Engineer: What surface does this nanobody cover on its target, a DNA-binding helix-turn-helix protein from Peptostreptococcaceae?

The target sequence is: MLGERIRNFRKNKSITLQQLSDETGLSIGYISQIERNLVDPSLSSLRKISKSLDIPTYLLMETEKYSDDLTTKSGDVIMMKQPNSTVEYHLLTPMPNETFIPKSLAIKFFLDPKSCDGDFPVIHESEEIVMLEKGEVIIHLPDEDIKLSVGDTTIIKSNIPHIIENLTDDIAIGLSIFTPAIWKFPFSK

The starting binder is: QVQLQESGGGLVQAGGSLRLSCAVSGSISSMFYVGWYRQAPGKQREFVASIFRSGSTRYRDSVKGRFTISRDNAKNTVYLQMNSLKPEDTAVYYCNAFDASGRYTDDGPQYWGQGTQVTVSS

Modelled complex:
């Protein structure tokens, strides 16, 4: 089951055993044995494989869950909020599966008044488009702060640390689009 | 390799003042963010104040108007001036910095100091 999931994700991304071996540092033989369920991989090996496949490690370990729906209906949006968090996210693009892995992730964020979208700045390889639908935010970047008002859009370049702040007394609502998609939830450090 | 060293903690009576210092090895101007966090016994670590590379500052609501964060780039040091201290400010105070370059190391882009104890007696 685990090995079959790894093989299916790899093949659906058109990645050869040689390419996966080159990126992970694991031998072709070892990866082949893992995919055939002949050996139980270490957690370290699983993390290397999932990083190379650009998927969260938990998707390799999760029991089979499948959806072909490309449309996310407003009533079926996956909502994510960490305990004591001042930000809530609605997932707008499909979760990856063995047959389709979206190249982009779109989320809607709901940022409480007088708060930030996290306790610490974040950094990620993905470029992030931010479009504001309600309220205002300040995006803190290394060399500048950017104020977004309703209807404004900006892009945060790859690997630029940032944090989004709502200084107002009203909720801020916006969209973030990540390319490539980020599948580590909440967005990891 | 970035290292952070806090100093300036101690025991003070309510209403008193302390100034914490965070000395940053290397160049402080390479940090996107330098901030202060605190942790009281049995509680989660919480944000106190931060200063961004841009010069913008941010404060936890409960300290706004009482605490001031500042930096001296020539000395590679960030300060937290704490005035009108209250017993609820008692905690270990940690300096935190976040690298502007986005470079991952084994220590990551985020660095922590060892902490300095602040005790405010009633």
């Amino acid at each position: 089951m685990l090995g079959e999931r790894i093989r299916n994700f790899r093949k659906n991304k058109s990645i050869t055993l040689q390419q996966l071996s080159d990126e992970t540092g694991l031998s072709i033989g070892y990866i082949s044995q893992i995919e055939r369920n002949l050996v139980d991989p270490s957690l370290s090996s699983l993390r290397k494989i999932s990083k190379s496949l650009d998927i969260p490690t938990y998707l390799l370990m999760e029991t089979e869950k499948y959806s072909d729906d490309l449309t996310t209906k407003s009533g079926d949006v996956i909502m994510m909020k960490q305990p004591n968090s001042t930000v809530e996210y609605h997932l707008l693009t499909p979760m990856p599966n063995e047959t389709f892995i979206p190249k982009s992730l779109a989320i809607k964020f709901f940022l409480d008044p007088k708060s930030c979208d996290g306790d610490f700045p974040v950094i990620h390889e993905s470029e992030e488009i931010v479009m504001l639908e309600k309220g205002e935010v300040i995006i803190h970047l290394p060399d500048e702060d950017i104020k977004l008002s309703v209807g404004d859009t900006t892009i945060i370049k790859s690997n630029i640390p940032h944090i989004i702040e709502n200084l107002t007394d009203d909720i801020a609502i916006g969209l973030s689009i990540f390319t490539p998609a980020i599948w580590k939830f909440p967005f990891s450090k | 390799q970035v290292q952070l060293q806090e100093s300036g903690g101690g025991l003070v009576q309510a209403g008193g003042s302390l100034r914490l210092s965070c000395a940053v090895s290397g160049s402080i101007s390479s940090m996107f963010y330098v901030g202060w966090y605190r942790q009281a016994p049995g509680k989660q670590r919480e944000f106190v104040a931060s200063i961004f590379r841009s010069g913008s500052t941010r404060y936890r609501d409960s300290v706004k108007g009482r605490f001031t964060i500042s930096r001296d780039n020539a000395k590679n040091t960030v300060y937290l001036q704490m005035n009108s201290l209250k017993p609820e400010d008692t905690a270990v105070y940690y300096c935190n910095a976040f690298d502007a370059s986005g470079r991952y190391t084994d220590d990551g882009p985020q660095y922590w100091g060892q902490g300095t104890q602040v005790t405010v007696s009633s």

Analyst: It covers loops and strands where proline, phenylalanine, isoleucine and histidine side chains lie among acidic ones. Every structure and outcome here is a prediction rather than a measurement.

Engineer: Is the F32R design predicted to bind worse than the starting binder?

Analyst: Yes, far worse. The binder's F32, in CDR1, nestles against target P121, H140, L141, P142, P161 and H162. With arginine, no reliable binding pose emerges. This largely nonpolar pocket probably suits a flat ring much better than a flexible, charged chain.

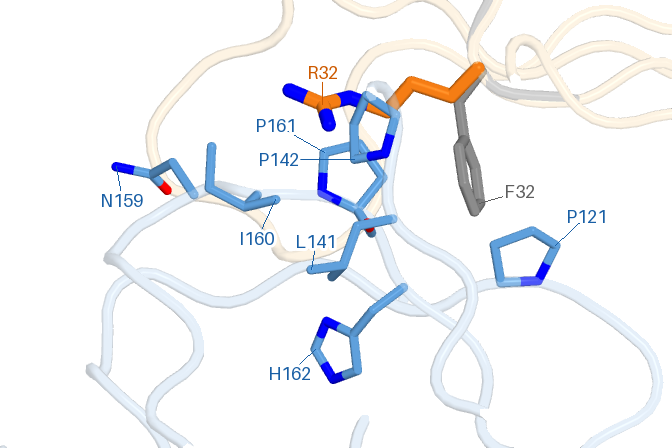
F32R overlaid on the earlier pose near target P121, P142 and P161, with the old side chain gray, the new one orange and target residues blue. Here and below, any dashes link polar atoms that lie close in one sampled model; some don't hold up in repeat predictions, and the text doesn't count them.

Engineer: Consider F32M. Does it raise, lower or preserve predicted binding?

Analyst: It lowers it. Methionine keeps the position nonpolar, yet the binder's placement again becomes uncertain. That suggests the pocket needs the ring's shape as well as its hydrophobicity. The starting binder remains the current lead.

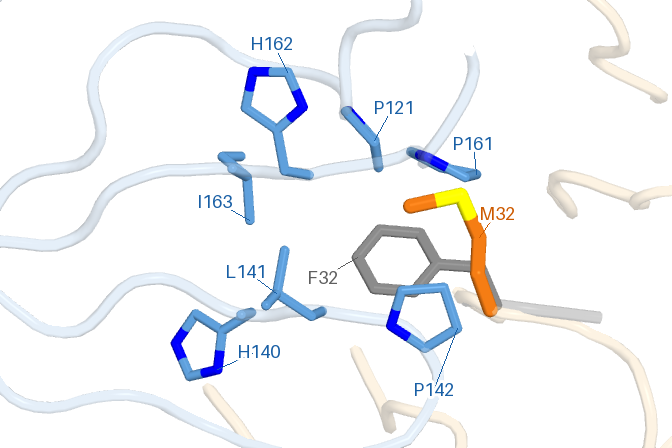
F32M overlaid on the earlier pose near target P121, H140, P142 and P161.

Engineer: Would F52L be a gain or a loss for binding?

Analyst: A predicted gain, so it becomes the current lead. In CDR2, F52 rests against target H140 and I163, while leucine keeps only H140. Elsewhere, binder R58 trades its packing against target E165 for a salt bridge to target D119. Binder S54 loses its hydrogen bond to target D145, and binder Q110 leaves target F120. The smaller side chain may let the binder settle more favorably.

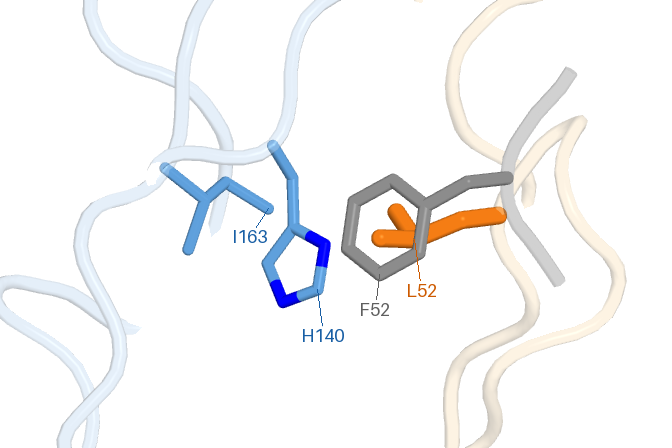
F52L beside target H140 and I163.

Engineer: Does R53I+F98Y enhance binding?

Analyst: No, it sharply reduces predicted binding. R53 in CDR2 forms a salt bridge with target D143, whereas isoleucine only grazes target P142. In CDR3, tyrosine at 98 meets target F120 and P121 just as phenylalanine does. The lost charge pair is a plausible cause, but the pose also shifts, and neither mutation is tested alone.

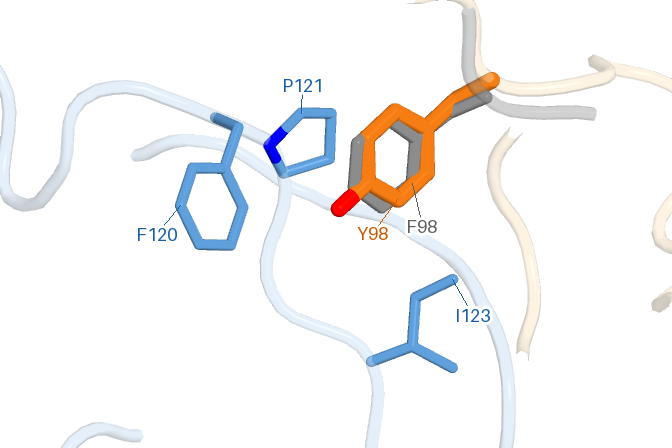
F98Y beside target F120, P121 and I123.

Engineer: I'm deciding whether to order S54Y+F98W. Should it bind better or worse than the current lead?

Analyst: Neither, it's predicted to be about the same, so it isn't kept. S54 in CDR2 only brushes target D145, while tyrosine lies against target D143 and hydrogen-bonds to its backbone. Tryptophan at 98 retains target F120 and P121 and adds I123. The extra contacts bring no net benefit, though one mutation could be offsetting the other.

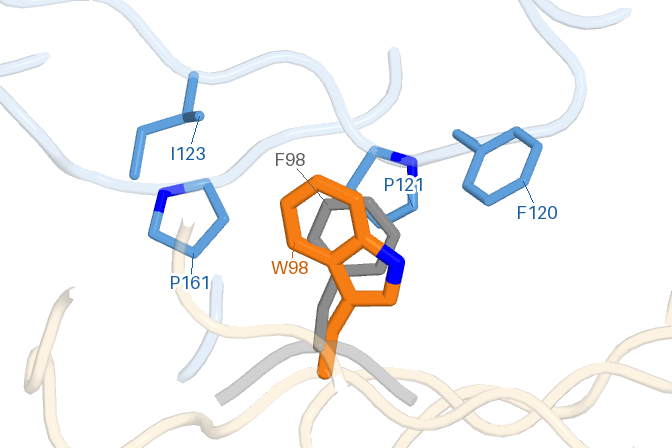
F98W among target F120, P121, I123 and P161.

Engineer: Is S54G worse at binding than the current lead?

Analyst: Yes, it's predicted to be worse. Serine's faint contact with target D145 disappears, and glycine makes no lasting contact in its place. Losing the hydroxyl may matter, or glycine may make CDR2 too flexible.

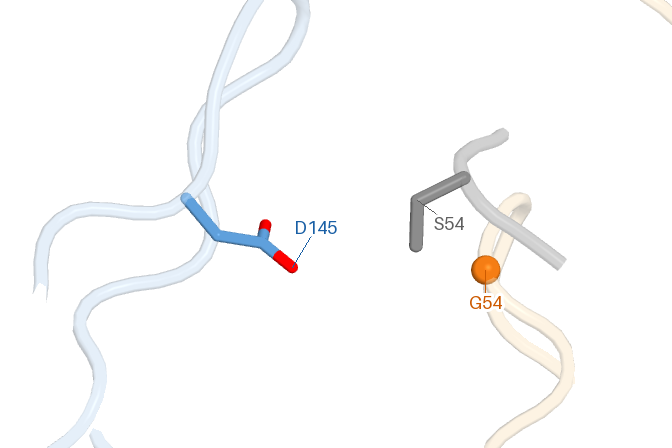
S54G near target D145.

Engineer: Take N96F. Does it raise, lower or preserve binding?

Analyst: It lowers predicted binding greatly. N96 in CDR3 hardly reaches target F120, and phenylalanine presses against it. Meanwhile, binder P109 moves from target I123 to F120. The added ring may disturb how CDR3 sits, although the contacts alone don't explain so large a drop.

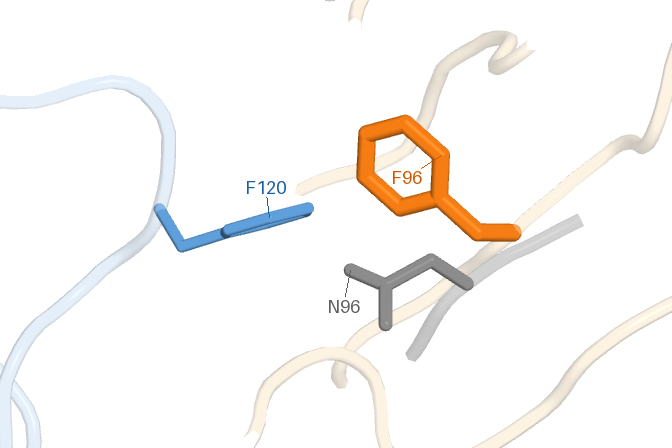
N96F beside target F120.

Engineer: Would F32S+Y104N be a gain or a loss?

Analyst: A large predicted loss. It removes both the CDR1 ring that fills the target's pocket and a CDR3 ring that leans on target I123, and no dependable pose remains. Small polar side chains presumably can't replace that packing. This fits the other mutations at binder position 32, but Y104N may share the blame.

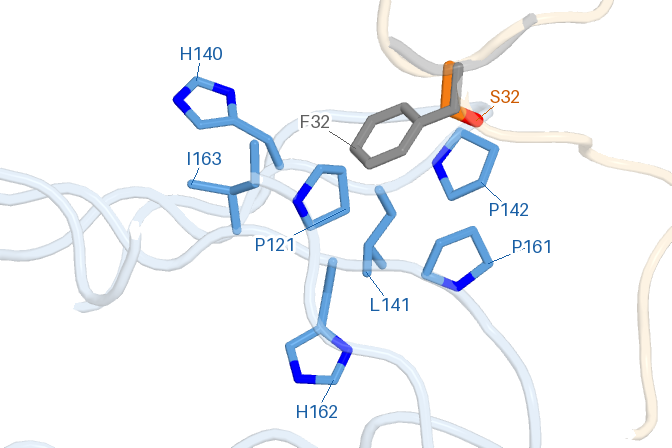
F32S overlaid on the earlier pose near target P121, H140, P142 and P161.

Engineer: Does F98V+G102A enhance binding?

Analyst: Yes, predicted binding improves, and both CDR3 mutations join F52L in the current lead. Where F98 contacts target F120 and P121, valine sits against P121 and P161. G102 skims target N159, and alanine adds light touches on target I123 and P161. Valine may fit the prolines neatly, and alanine may stiffen the loop, but the credit belongs to the pair.

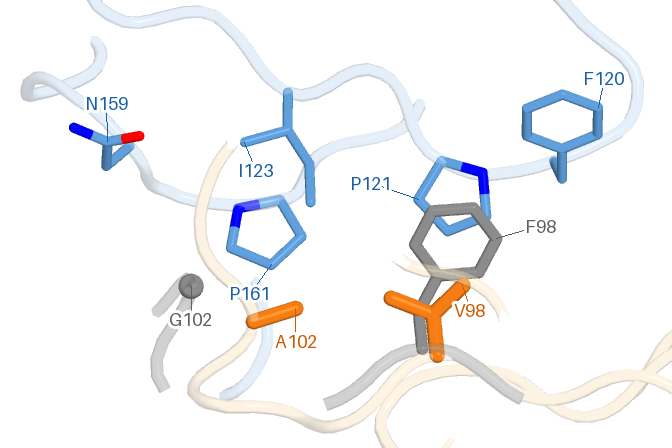
F98V+G102A among target F120, P121, I123, N159 and P161.

Engineer: Suppose I order A102I. Is it expected to bind better or worse than the current lead?

Analyst: Worse; predicted binding drops. Alanine's glancing contacts with target I123, N159 and P161 vanish, and isoleucine finds no stable partner. A bulky, branched residue may not fit there, moving this part of the loop away.

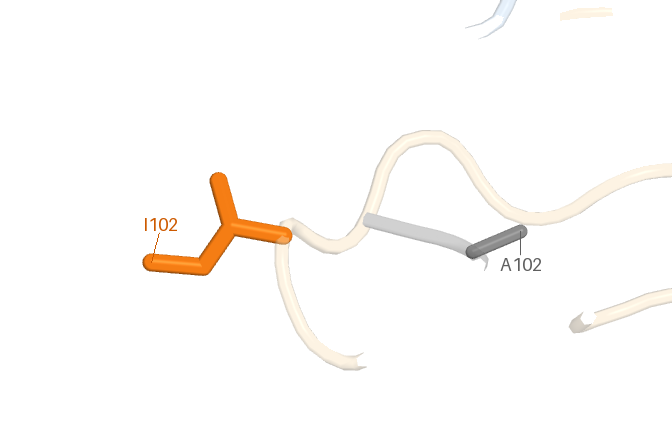
A102I with the old binder overlaid on the new pose and no target residue close enough to be drawn.

Engineer: Is V98M worse at binding than the current lead?

Analyst: Yes, the prediction is worse. Both side chains contact target P121 and P161, so the visible differences lie elsewhere. Binder Y33 leaves target I163, framework Y37 loses its hydrogen bond to the target's D119 backbone, and binder R53 loses its salt bridge to target D143.

In exchange, binder L52 reaches target I163, while binder R53 and S56 hydrogen-bond to the target's L141 backbone and E165, respectively. Methionine seems to nudge the interface into a poorer arrangement.

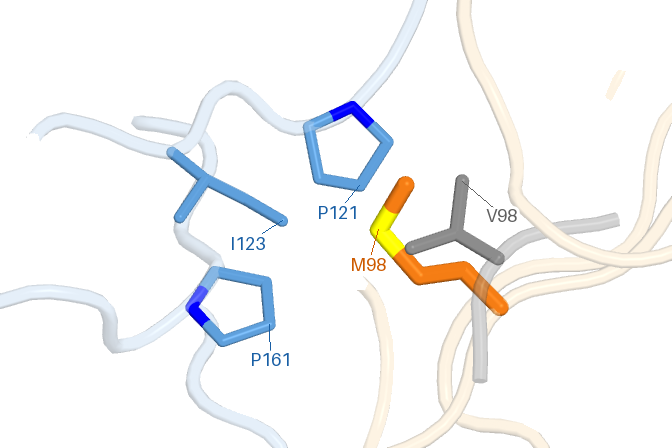
V98M beside target P121, I123 and P161.

Engineer: Consider S56L. Does binding rise, fall or hold?

Analyst: It's predicted to fall steeply. S56 in CDR2 just grazes target H140, whereas leucine lies against target H140 and E165. Covering those polar groups with hydrocarbon could cost them their contact with water while offering no hydrogen bond in return.

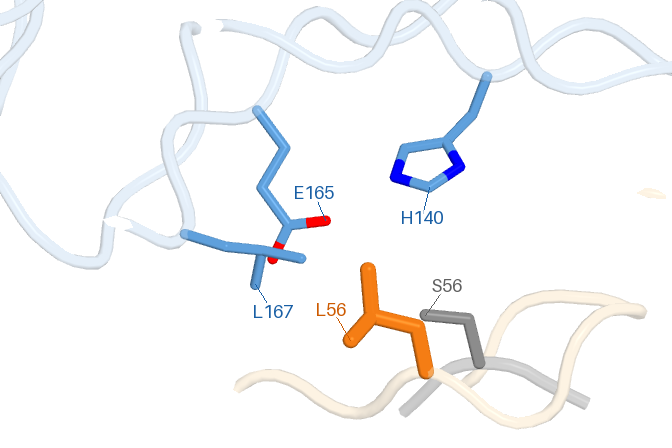
S56L near target H140, E165 and L167.

Engineer: Would R103K be a gain or a loss?

Analyst: Neither one; predicted binding is about the same, and the current lead keeps arginine. Either side chain at this CDR3 position rests on target N159, consistent with both being long and positively charged. Binder D106 gains a salt bridge with target K184, without evident benefit.

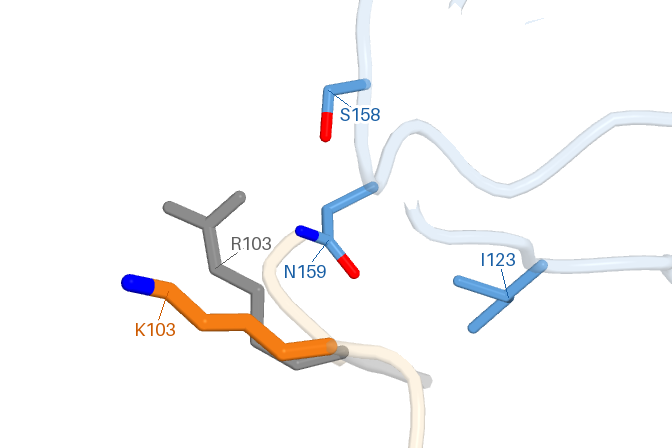
R103K near target I123, S158 and N159.

Engineer: Does L52M enhance binding?

Analyst: No, predicted binding is much weaker. Methionine keeps leucine's contact with target H140 and extends to target I163, which binder Y33 no longer meets. Target D119 loses both its packing with binder framework residue F47 and its salt bridge with binder R58. Phenylalanine and methionine at 52 both reach I163 and both fare worse than leucine, so the extra reach may unsettle neighboring interactions.

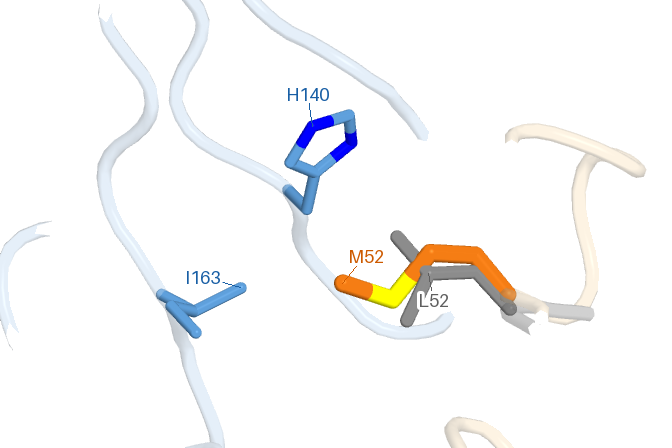
L52M beside target H140 and I163.

Engineer: I'm weighing an order for S54R. Should it bind better or worse than the current lead?

Analyst: Better; predicted binding improves, and the mutation is kept. Serine scarcely meets target D145, but arginine forms a salt bridge with it, lies along target D143 and E144, and hydrogen-bonds to the D143 backbone. A long, positive side chain plausibly suits this acidic stretch, supplying a charge that serine, glycine and tyrosine lack. Binder D106 also pairs with target K184, though that bridge appears with R103K without an improvement.

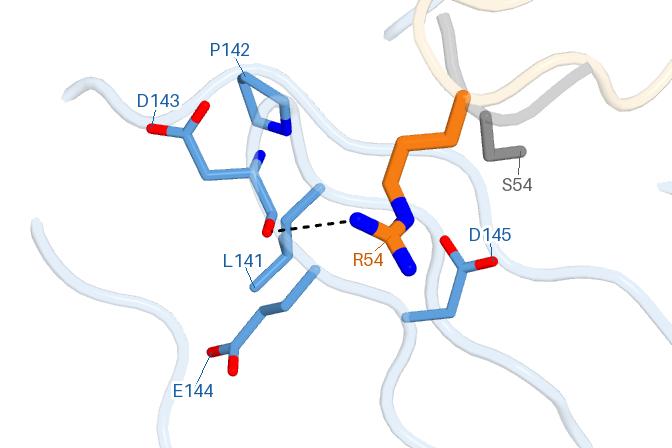
S54R alongside target L141, P142, D143, E144 and D145.

Engineer: Which design is best overall?

Analyst: The one carrying F52L+S54R+F98V+G102A. It is predicted to bind far better than the starting binder, and its interface is modelled with confidence.

Its sequence is: QVQLQESGGGLVQAGGSLRLSCAVSGSISSMFYVGWYRQAPGKQREFVASILRRGSTRYRDSVKGRFTISRDNAKNTVYLQMNSLKPEDTAVYYCNAVDASARYTDDGPQYWGQGTQVTVSS

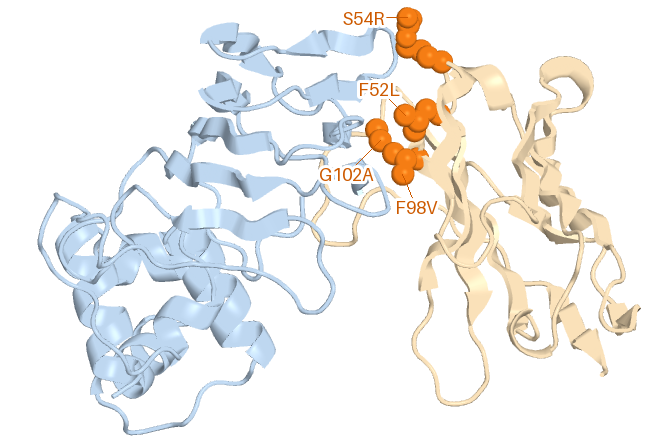
The whole final complex, with the target pale blue, the binder pale orange and the side chains changed by F52L+S54R+F98V+G102A as orange spheres.

Engineer: So what does this target want from a binder?

Analyst: The predictions favor a well-fitted nonpolar center with positive charges around it. Binder F32 supplies the ring for the pocket lined by target P121, P142 and P161. Leucine suits binder position 52, against target H140, and compact valine and alanine work together at 98 and 102. Binder arginines at 53, 54 and 58 pair with target D143, D145 and D119, respectively. Binder Y33 and Y104 add broad packing and hydrogen bonds, though neither is tested alone.

The predictions argue against replacing the binder's ring at 32, using methionine at 52 or 98, putting glycine at 54, or adding hydrophobic bulk at 56, 96 or 102. Several of those mutations create new contacts yet weaken computed binding, so favor matching shape and charge, and check what each new contact displaces.